# Mutating a minibinder against a DUF5666 domain-containing protein

The target is a DUF5666 domain-containing protein from Hydrocarboniclastica marina.

Target sequence: MLVLLISWPVCWAGASDGLEHTRPVIIGTVDYLDFEEREVSVSDRRYTFAEVVRYNGNLVSGATLPGVLREGMEIELQLQNGTRSVIQVLKVR

Starting binder sequence: DREYEEFIDEFRRIIEAFSESASDEDKIMYKNSLNFIFNSLENARSDRERYRALRQAARSLKALRRLTQDEKVKELLDKLYELVKREEDNQ

Predicted complex (target, then binder):
């Protein structure tokens, strides 16, 4: 009887100095935006904006981001470690 | 539309007064968020775009109000919210 739990490795955080970084980063195209849920979908995954988000270097309310971003925009999301909560958004190109 | 432009001018005046009076470390998130809201409202050209921008502005202002503990900021956001709701009702 094989009772084996393979833990999913959550995104590694806190390894100090890897160029891989301490925070999960998602890069992709905006699929859709949901203003009421304060969410963005990227590569078929849904992420929720934190209450305060750094957008291209500016702290803004996450509640405003569904009105700022557009479908088809290419963005980079930085997540709070171990969550799908977005704490930074960068426009890629 | 002259009525919408008067709304835009009043909104601008209010956020400019806030931006000039705000000591910035504590209020930078609100300043930036209000500028995004204003730009969305100012850039709206069609009736559909204006309705969307007004609706989203109202939601954003309410969300910002929940974040702050500063009574002066609450009063500002309430003033802007009422201005936006009045214009939304005029659409």
């Amino acid at each position: 009887m094989l009772v084996l739990l393979i833990s999913w490795p959550v995104c590694w955080a806190g390894a100090s100095d890897g160029l891989e970084h301490t925070r999960p980063v998602i890069i992709g195209t905006v699929d859709y935006l949901d203003f009421e849920e304060r969410e963005v979908s990227v590569s078929d995954r849904r992420y929720t904006f934190a209450e305060v988000v750094r957008y291209n270097g500016n702290l803004v309310s996450g509640a405003t981001l569904p009105g700022v971003l557009r479908e088809g925009m290419e963005i980079e999301l930085q997540l709070q470690n171990g969550t799908r909560s977005v704490i930074q958004v960068l426009k890629v190109r | 539309d002259r009525e919408y432009e008067e709304f835009i001018d009043e909104f601008r005046r209010i956020i400019e007064a806030f931006s000039e009076s705000a000591s910035d470390e504590d209020k930078i998130m609100y300043k930036n968020s209000l500028n995004f809201i204003f730009n969305s409202l100012e850039n709206a050209r069609s009736d559909r775009e204006r309705y969307r921008a007004l609706r989203q502005a109202a939601r954003s202002l309410k969300a910002l109000r929940r974040l702050t503990q500063d009574e002066k900021v609450k009063e500002l956001l309430d003033k802007l919210y009422e201005l936006v709701k009045r214009e939304e009702d005029n659409q």

Every structure and outcome described here is a computed prediction, not a measurement.

## S60N

The S60N mutant's predicted grip on the target is far looser than the starting design's. Binder S60, in helix 3, only grazes target F35 and T64, and with asparagine there the binder cannot be placed reliably. The larger amide may not fit, and the starting sequence remains the working design.

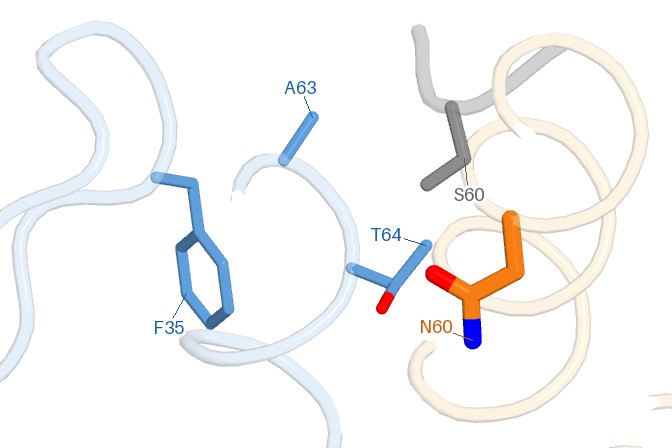
S60N beside target F35, A63 and T64, with the old side chain gray, the new one orange and target residues blue. Dashes in these pictures mark polar contacts in a single prediction; the description keeps to bonds found in a majority of the models.

## M29R

Predicted binding with M29R worsens sharply. Binder M29, in helix 2, rests against target V52, L59, V60 and S61, a largely nonpolar patch suited to a flexible thioether. Arginine would probably bury a charge there. It yields no dependable complex, so methionine stays.

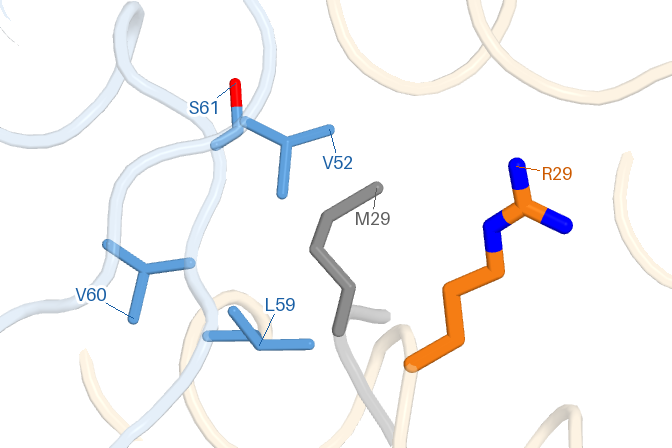
M29R laid onto the earlier design's pose, with target V52, L59, V60 and S61.

## S60A

The thing to know about S60A is that it leaves the predicted interaction about as it was. Alanine settles against target T64, where serine only brushed T64 and F35. Beside S60N, this suggests that small size matters more than the hydroxyl. The working design keeps serine.

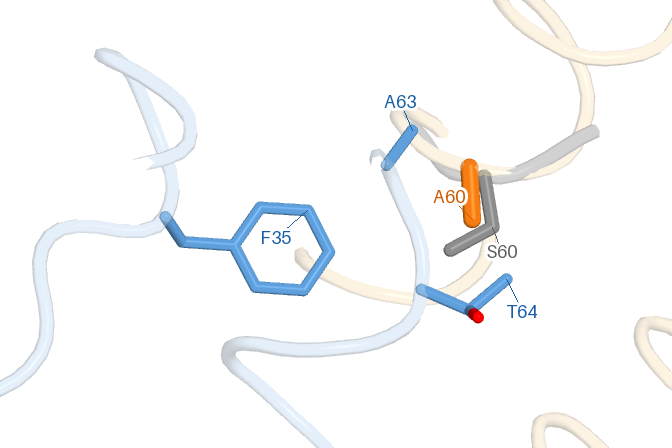
S60A with target F35, A63 and T64.

## N32M

The N32M mutant's modelled hold is much weaker, and the mutation is dropped. Binder N32, in helix 2, lies against target N58 and hydrogen-bonds to the backbone of target L59. Methionine lacks the amide for that bond, which may be why no convincing complex emerges.

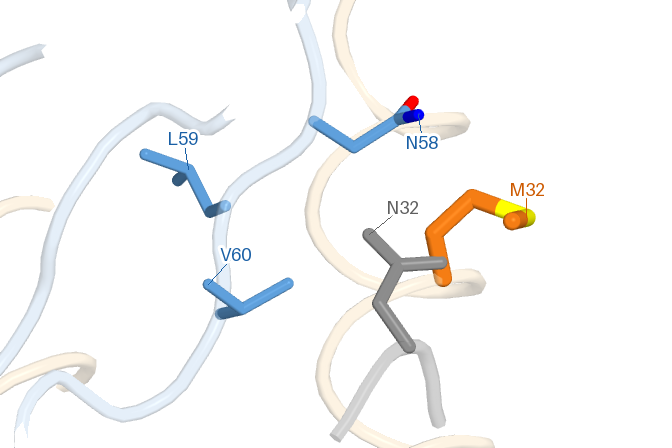
N32M with target N58, L59 and V60.

## N32H

Computed binding with N32H falls steeply, leaving the binder's placement uncertain. Histidine can form hydrogen bonds, but its ring positions the donor and acceptor differently and may not reproduce asparagine's link to the target L59 backbone. Asparagine stays.

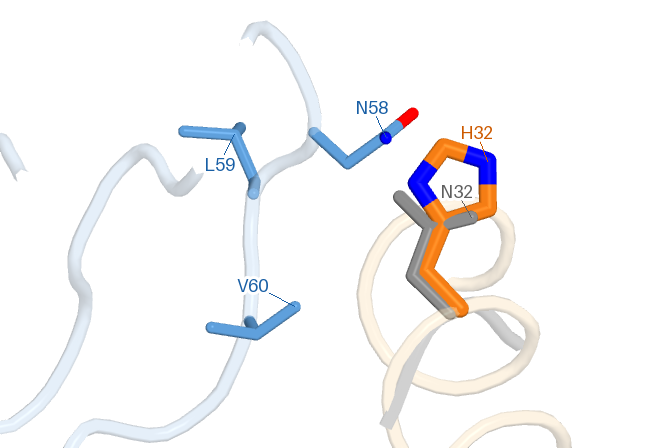
N32H laid onto the earlier pose, with target N58, L59 and V60.

## S33I

S33I is predicted to weaken the interaction greatly and is set aside. Binder S33, in helix 2, hydrogen-bonds to the backbone of target S61. Isoleucine removes the hydroxyl and adds branched bulk, and either could account for the lack of a reliable bound model.

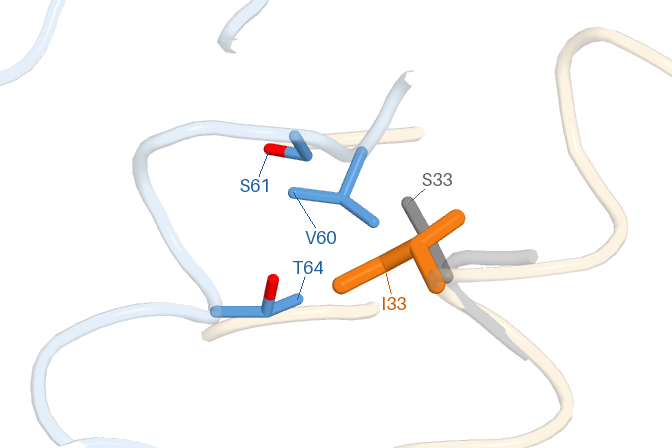
S33I laid onto the earlier pose, with target V60, S61 and T64.

## N32L

The N32L mutant's expected grip is far looser, with no trustworthy bound arrangement. Leucine is close to asparagine in size and shape but cannot hydrogen-bond to target L59. This points to the amide's chemistry as what counts, and binder N32 is retained.

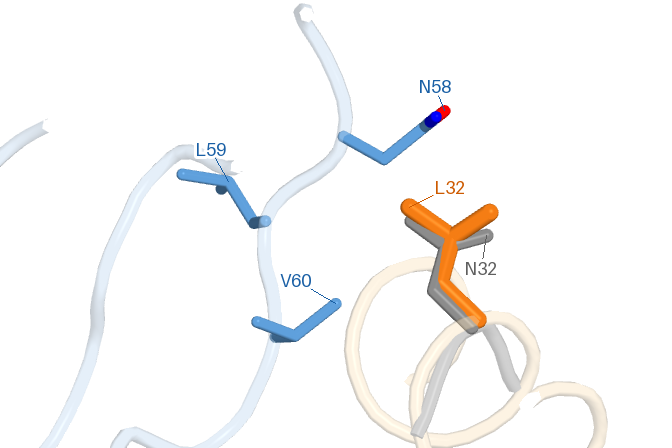
N32L laid onto the earlier pose, with target N58, L59 and V60.

## A63W

Predicted binding with A63W worsens, so alanine stays. Binder A63, in helix 3, makes glancing contact with the target's own A63. Tryptophan may be too bulky for the gap, although the mutant's placement is too uncertain to show this.

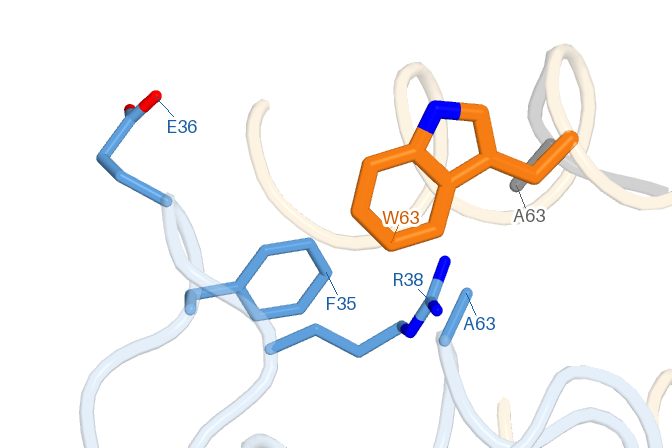
Binder A63W with target F35, E36, R38 and A63.

## A63F

The main point about A63F is that it weakens the modelled interaction. Phenylalanine presses against target R38, E51 and A63, whereas alanine only skimmed target A63. The added contact does not help, perhaps because the ring screens charged groups from water, and the mutation is dropped.

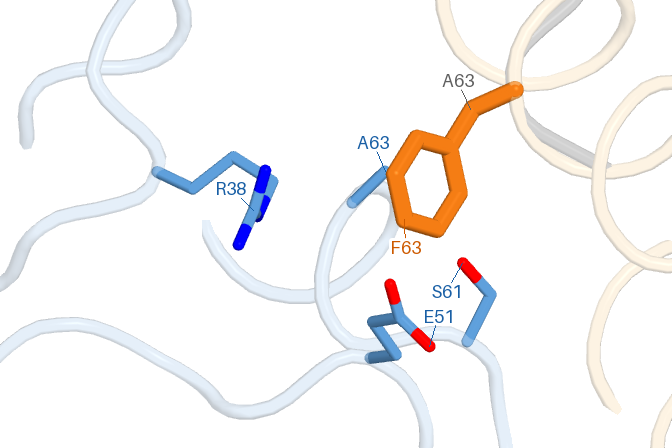
Binder A63F with target R38, E51, S61 and A63, the old binder laid onto the new pose.

## A63E

The A63E mutant's predicted hold is much looser. Glutamate might seem a natural partner for nearby target R38, yet alanine's light touch on target A63 gives way to no credible complex. The contacts do not explain why, and the working design is unchanged.

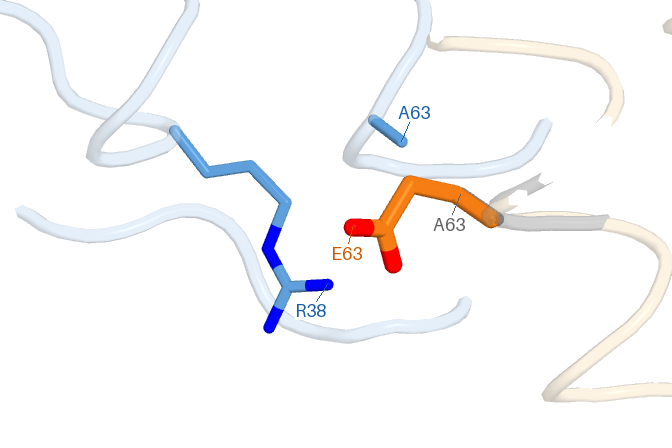
Binder A63E laid onto the earlier pose, with target R38 and A63.

## R59D

Computed binding with R59D holds about level. In helix 3, aspartate lies against target F35 as arginine did, while binder M29 loses contact with target V52. The positive charge appears dispensable, but reversing it brings no gain and is not adopted.

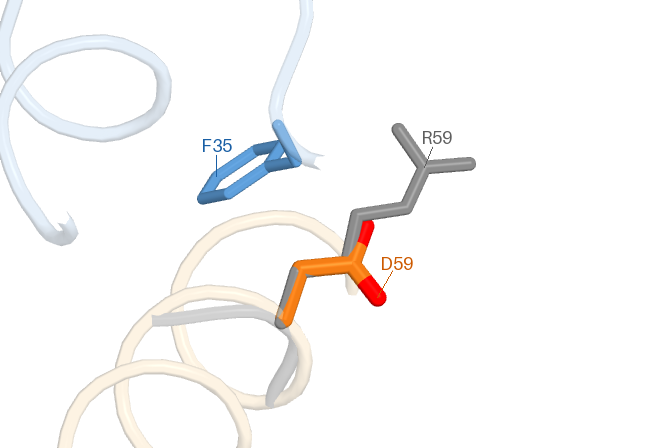
R59D with target F35, the old binder laid onto the new pose.

## L64F

L64F greatly weakens the predicted interaction. Binder L64, in helix 3, just reaches target S61, and with phenylalanine the binder finds no well-defined position. The rigid ring may crowd the interface or the binder's own helices. Leucine stays.

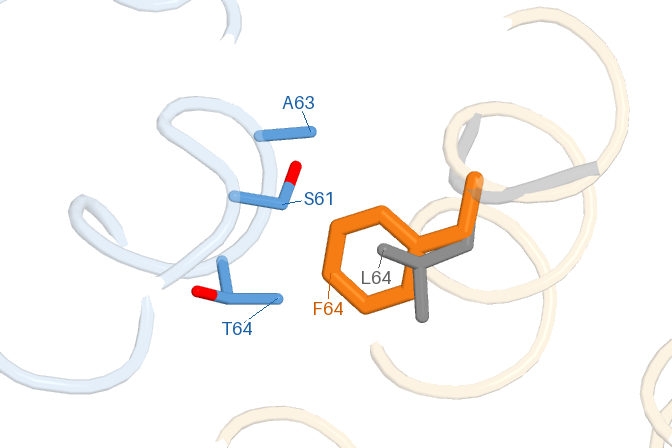
L64F laid onto the earlier pose, with target S61, A63 and T64.

## R59I

The R59I mutant's predicted grip is tighter than before. Isoleucine meets target F35, just as arginine and aspartate do, so the difference probably lies in the quality of the contact. A compact hydrocarbon can cover an aromatic ring without drawing a charge out of water. R59I enters the working design.

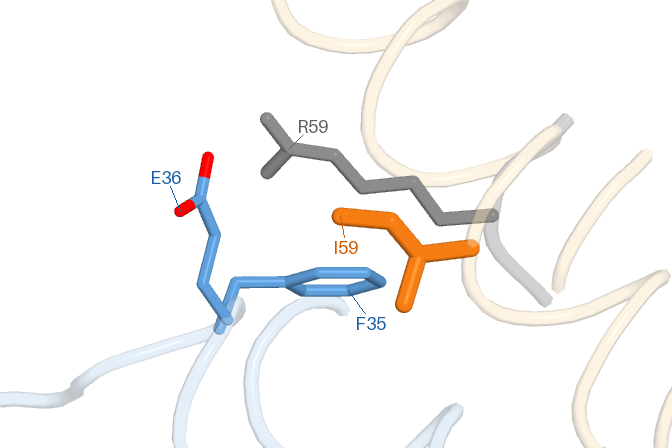
R59I with target F35 and E36.

## R55M/K85M

Modelled binding with R55M/K85M worsens relative to the R59I design. Binder R55, in helix 3, forms a salt bridge with target E36, whereas methionine makes no lasting contact. Position 85, in helix 4, has no stable target partner before or after. The lost bridge is the likelier cause, though the mutations are not separated, and neither is kept.

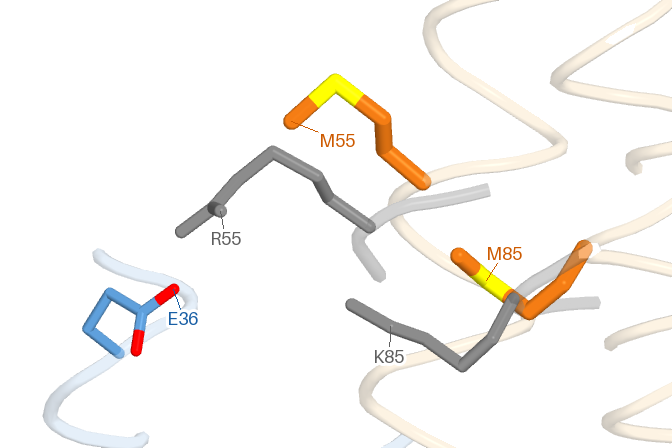
R55M/K85M with target E36.

## S33N

The thing to know about S33N is that it weakens the predicted interaction. Asparagine keeps serine's bond to the target S61 backbone, adds one to target T64 and nestles against target V60 and S61. However, binder M29 loses target V60 and S61, and binder N32 loses its bond to target L59. The larger residue seems to gain at its neighbours' expense, so serine stays.

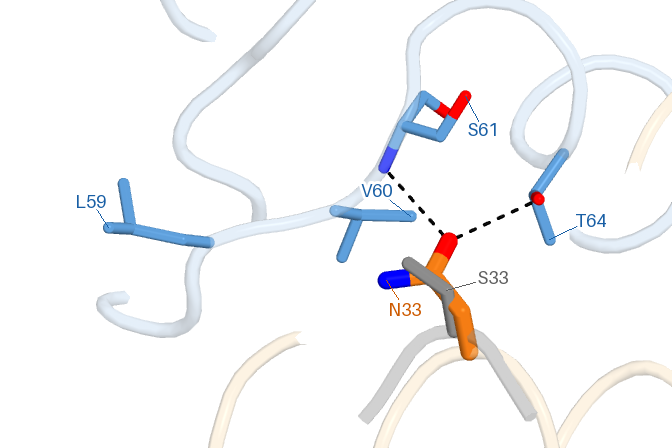
S33N with target L59, V60, S61 and T64.

## N32G/F36M

The N32G/F36M mutant's computed grip is far looser, and no reliable complex forms. Glycine removes the side chain that bonds to target L59 and may destabilize helix 2. Methionine replaces the ring that sits against target Y55, V60 and V68. Either loss could be responsible, and both mutations are discarded.

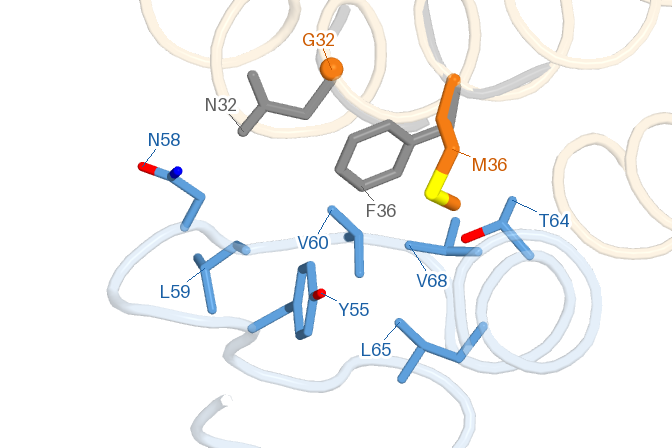
N32G/F36M laid onto the earlier pose, with target residues including Y55, N58, L59, V60 and V68.

## L64Q/L67Q

Predicted binding with L64Q/L67Q worsens severely. In the working design, binder L64 lies against target S61 and binder L67 against target E51, but the mutant cannot be placed with confidence. Polar glutamines may spoil this packing or unsettle helix 3. Their separate effects are unknown, and both leucines stay.

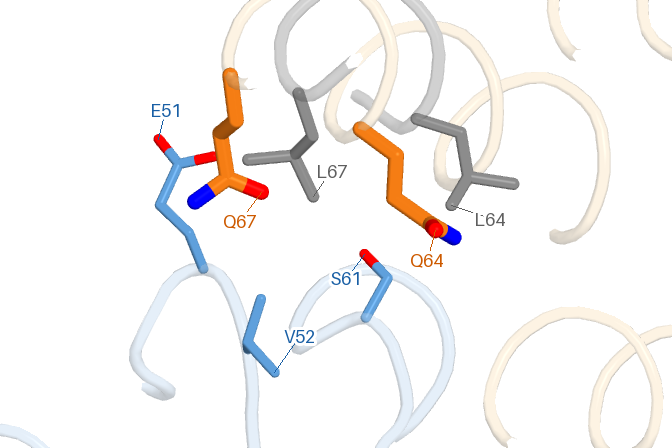
L64Q/L67Q with target E51, V52 and S61.

## Q56A

Q56A is predicted to strengthen the interaction. Both residues at this helix 3 position touch target F35. With alanine, binder R52 also reaches that ring, while binder I37 loses contact with target T64. The shorter side chain plausibly lets target F35 settle closer to the helix. Q56A joins R59I in the working design.

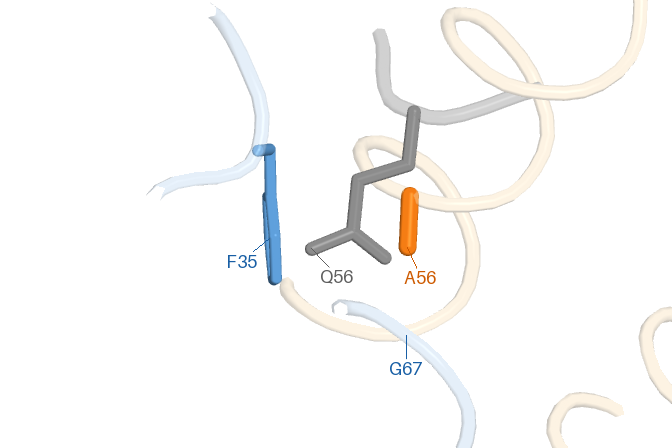
Q56A with target F35 and G67.

## N35H/A63D

The N35H/A63D mutant's predicted grip is tighter, and both mutations are carried forward. Binder position 35, in helix 2, makes no persistent target contact in either form. Binder D63 rests against target A63, where alanine only grazed target R38 and A63, and binder R66 gains a salt bridge with target E51.

Aspartate may fit where the larger glutamate, phenylalanine and tryptophan do not. Those are tested in the starting design, however, and H35 could act through the binder's fold, so neither mutation can be credited alone.

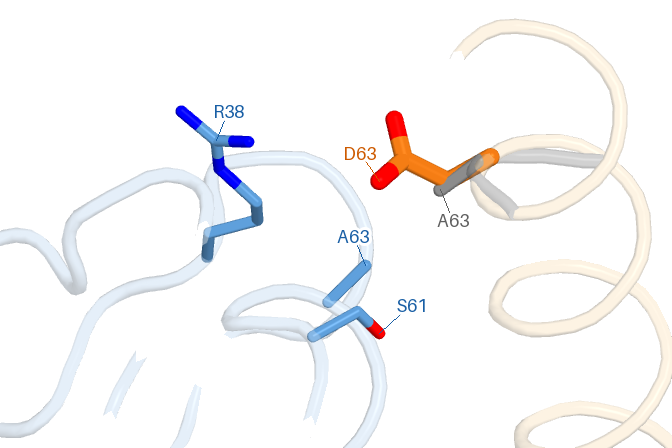
Binder A63D with target R38, S61 and A63.

## The resulting design

The best design overall is N35H/Q56A/R59I/A63D, predicted to bind far better than the start, with a confidently modelled interface.

Final binder sequence: DREYEEFIDEFRRIIEAFSESASDEDKIMYKNSLHFIFNSLENARSDRERYRALRAAAISLKDLRRLTQDEKVKELLDKLYELVKREEDNQ

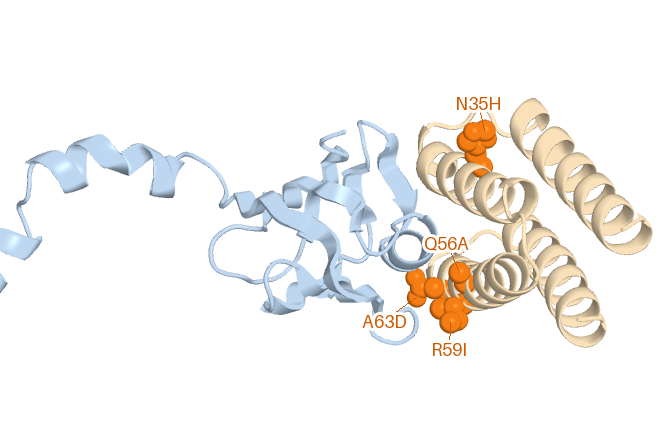
The whole final complex, with the target pale blue, the binder pale orange and side chains that differ from the start as orange spheres.

## What this target wants from a binder

On binder helix 2, the predictions favor nonpolar side chains flanking small, precisely placed polar ones. M29 covers target V52, L59, V60 and S61, and F36 meets target Y55, V60 and V68. Between them, binder N32 and S33 hydrogen-bond to the target backbone at L59 and S61. Every replacement tried at 29, 32 or 33 lowers predicted binding, even one that adds a hydrogen bond.

On helix 3, they favor surrounding target F35 with a small A56 and a hydrophobic I59, helped by binder R52 and R55. R52 also bonds to the target backbone at P66, G67 and L69, while binder R55 and R66 pair with target E36 and E51, respectively. Binder position 60 does best small, as alanine or as serine, which in the final model bonds to the target A63 backbone. Leucine is preferred at binder 64 and 67, though 67 is tested only in a pair, and aspartate at 63 is supported only together with H35.

The predictions argue against arginine at binder position 29, added bulk at 33, 60 or 64, and the aromatic rings or glutamate tried at 63. Throughout, they favor side chains that suit the available space and preserve their neighbours' interactions over those that simply touch more of the target.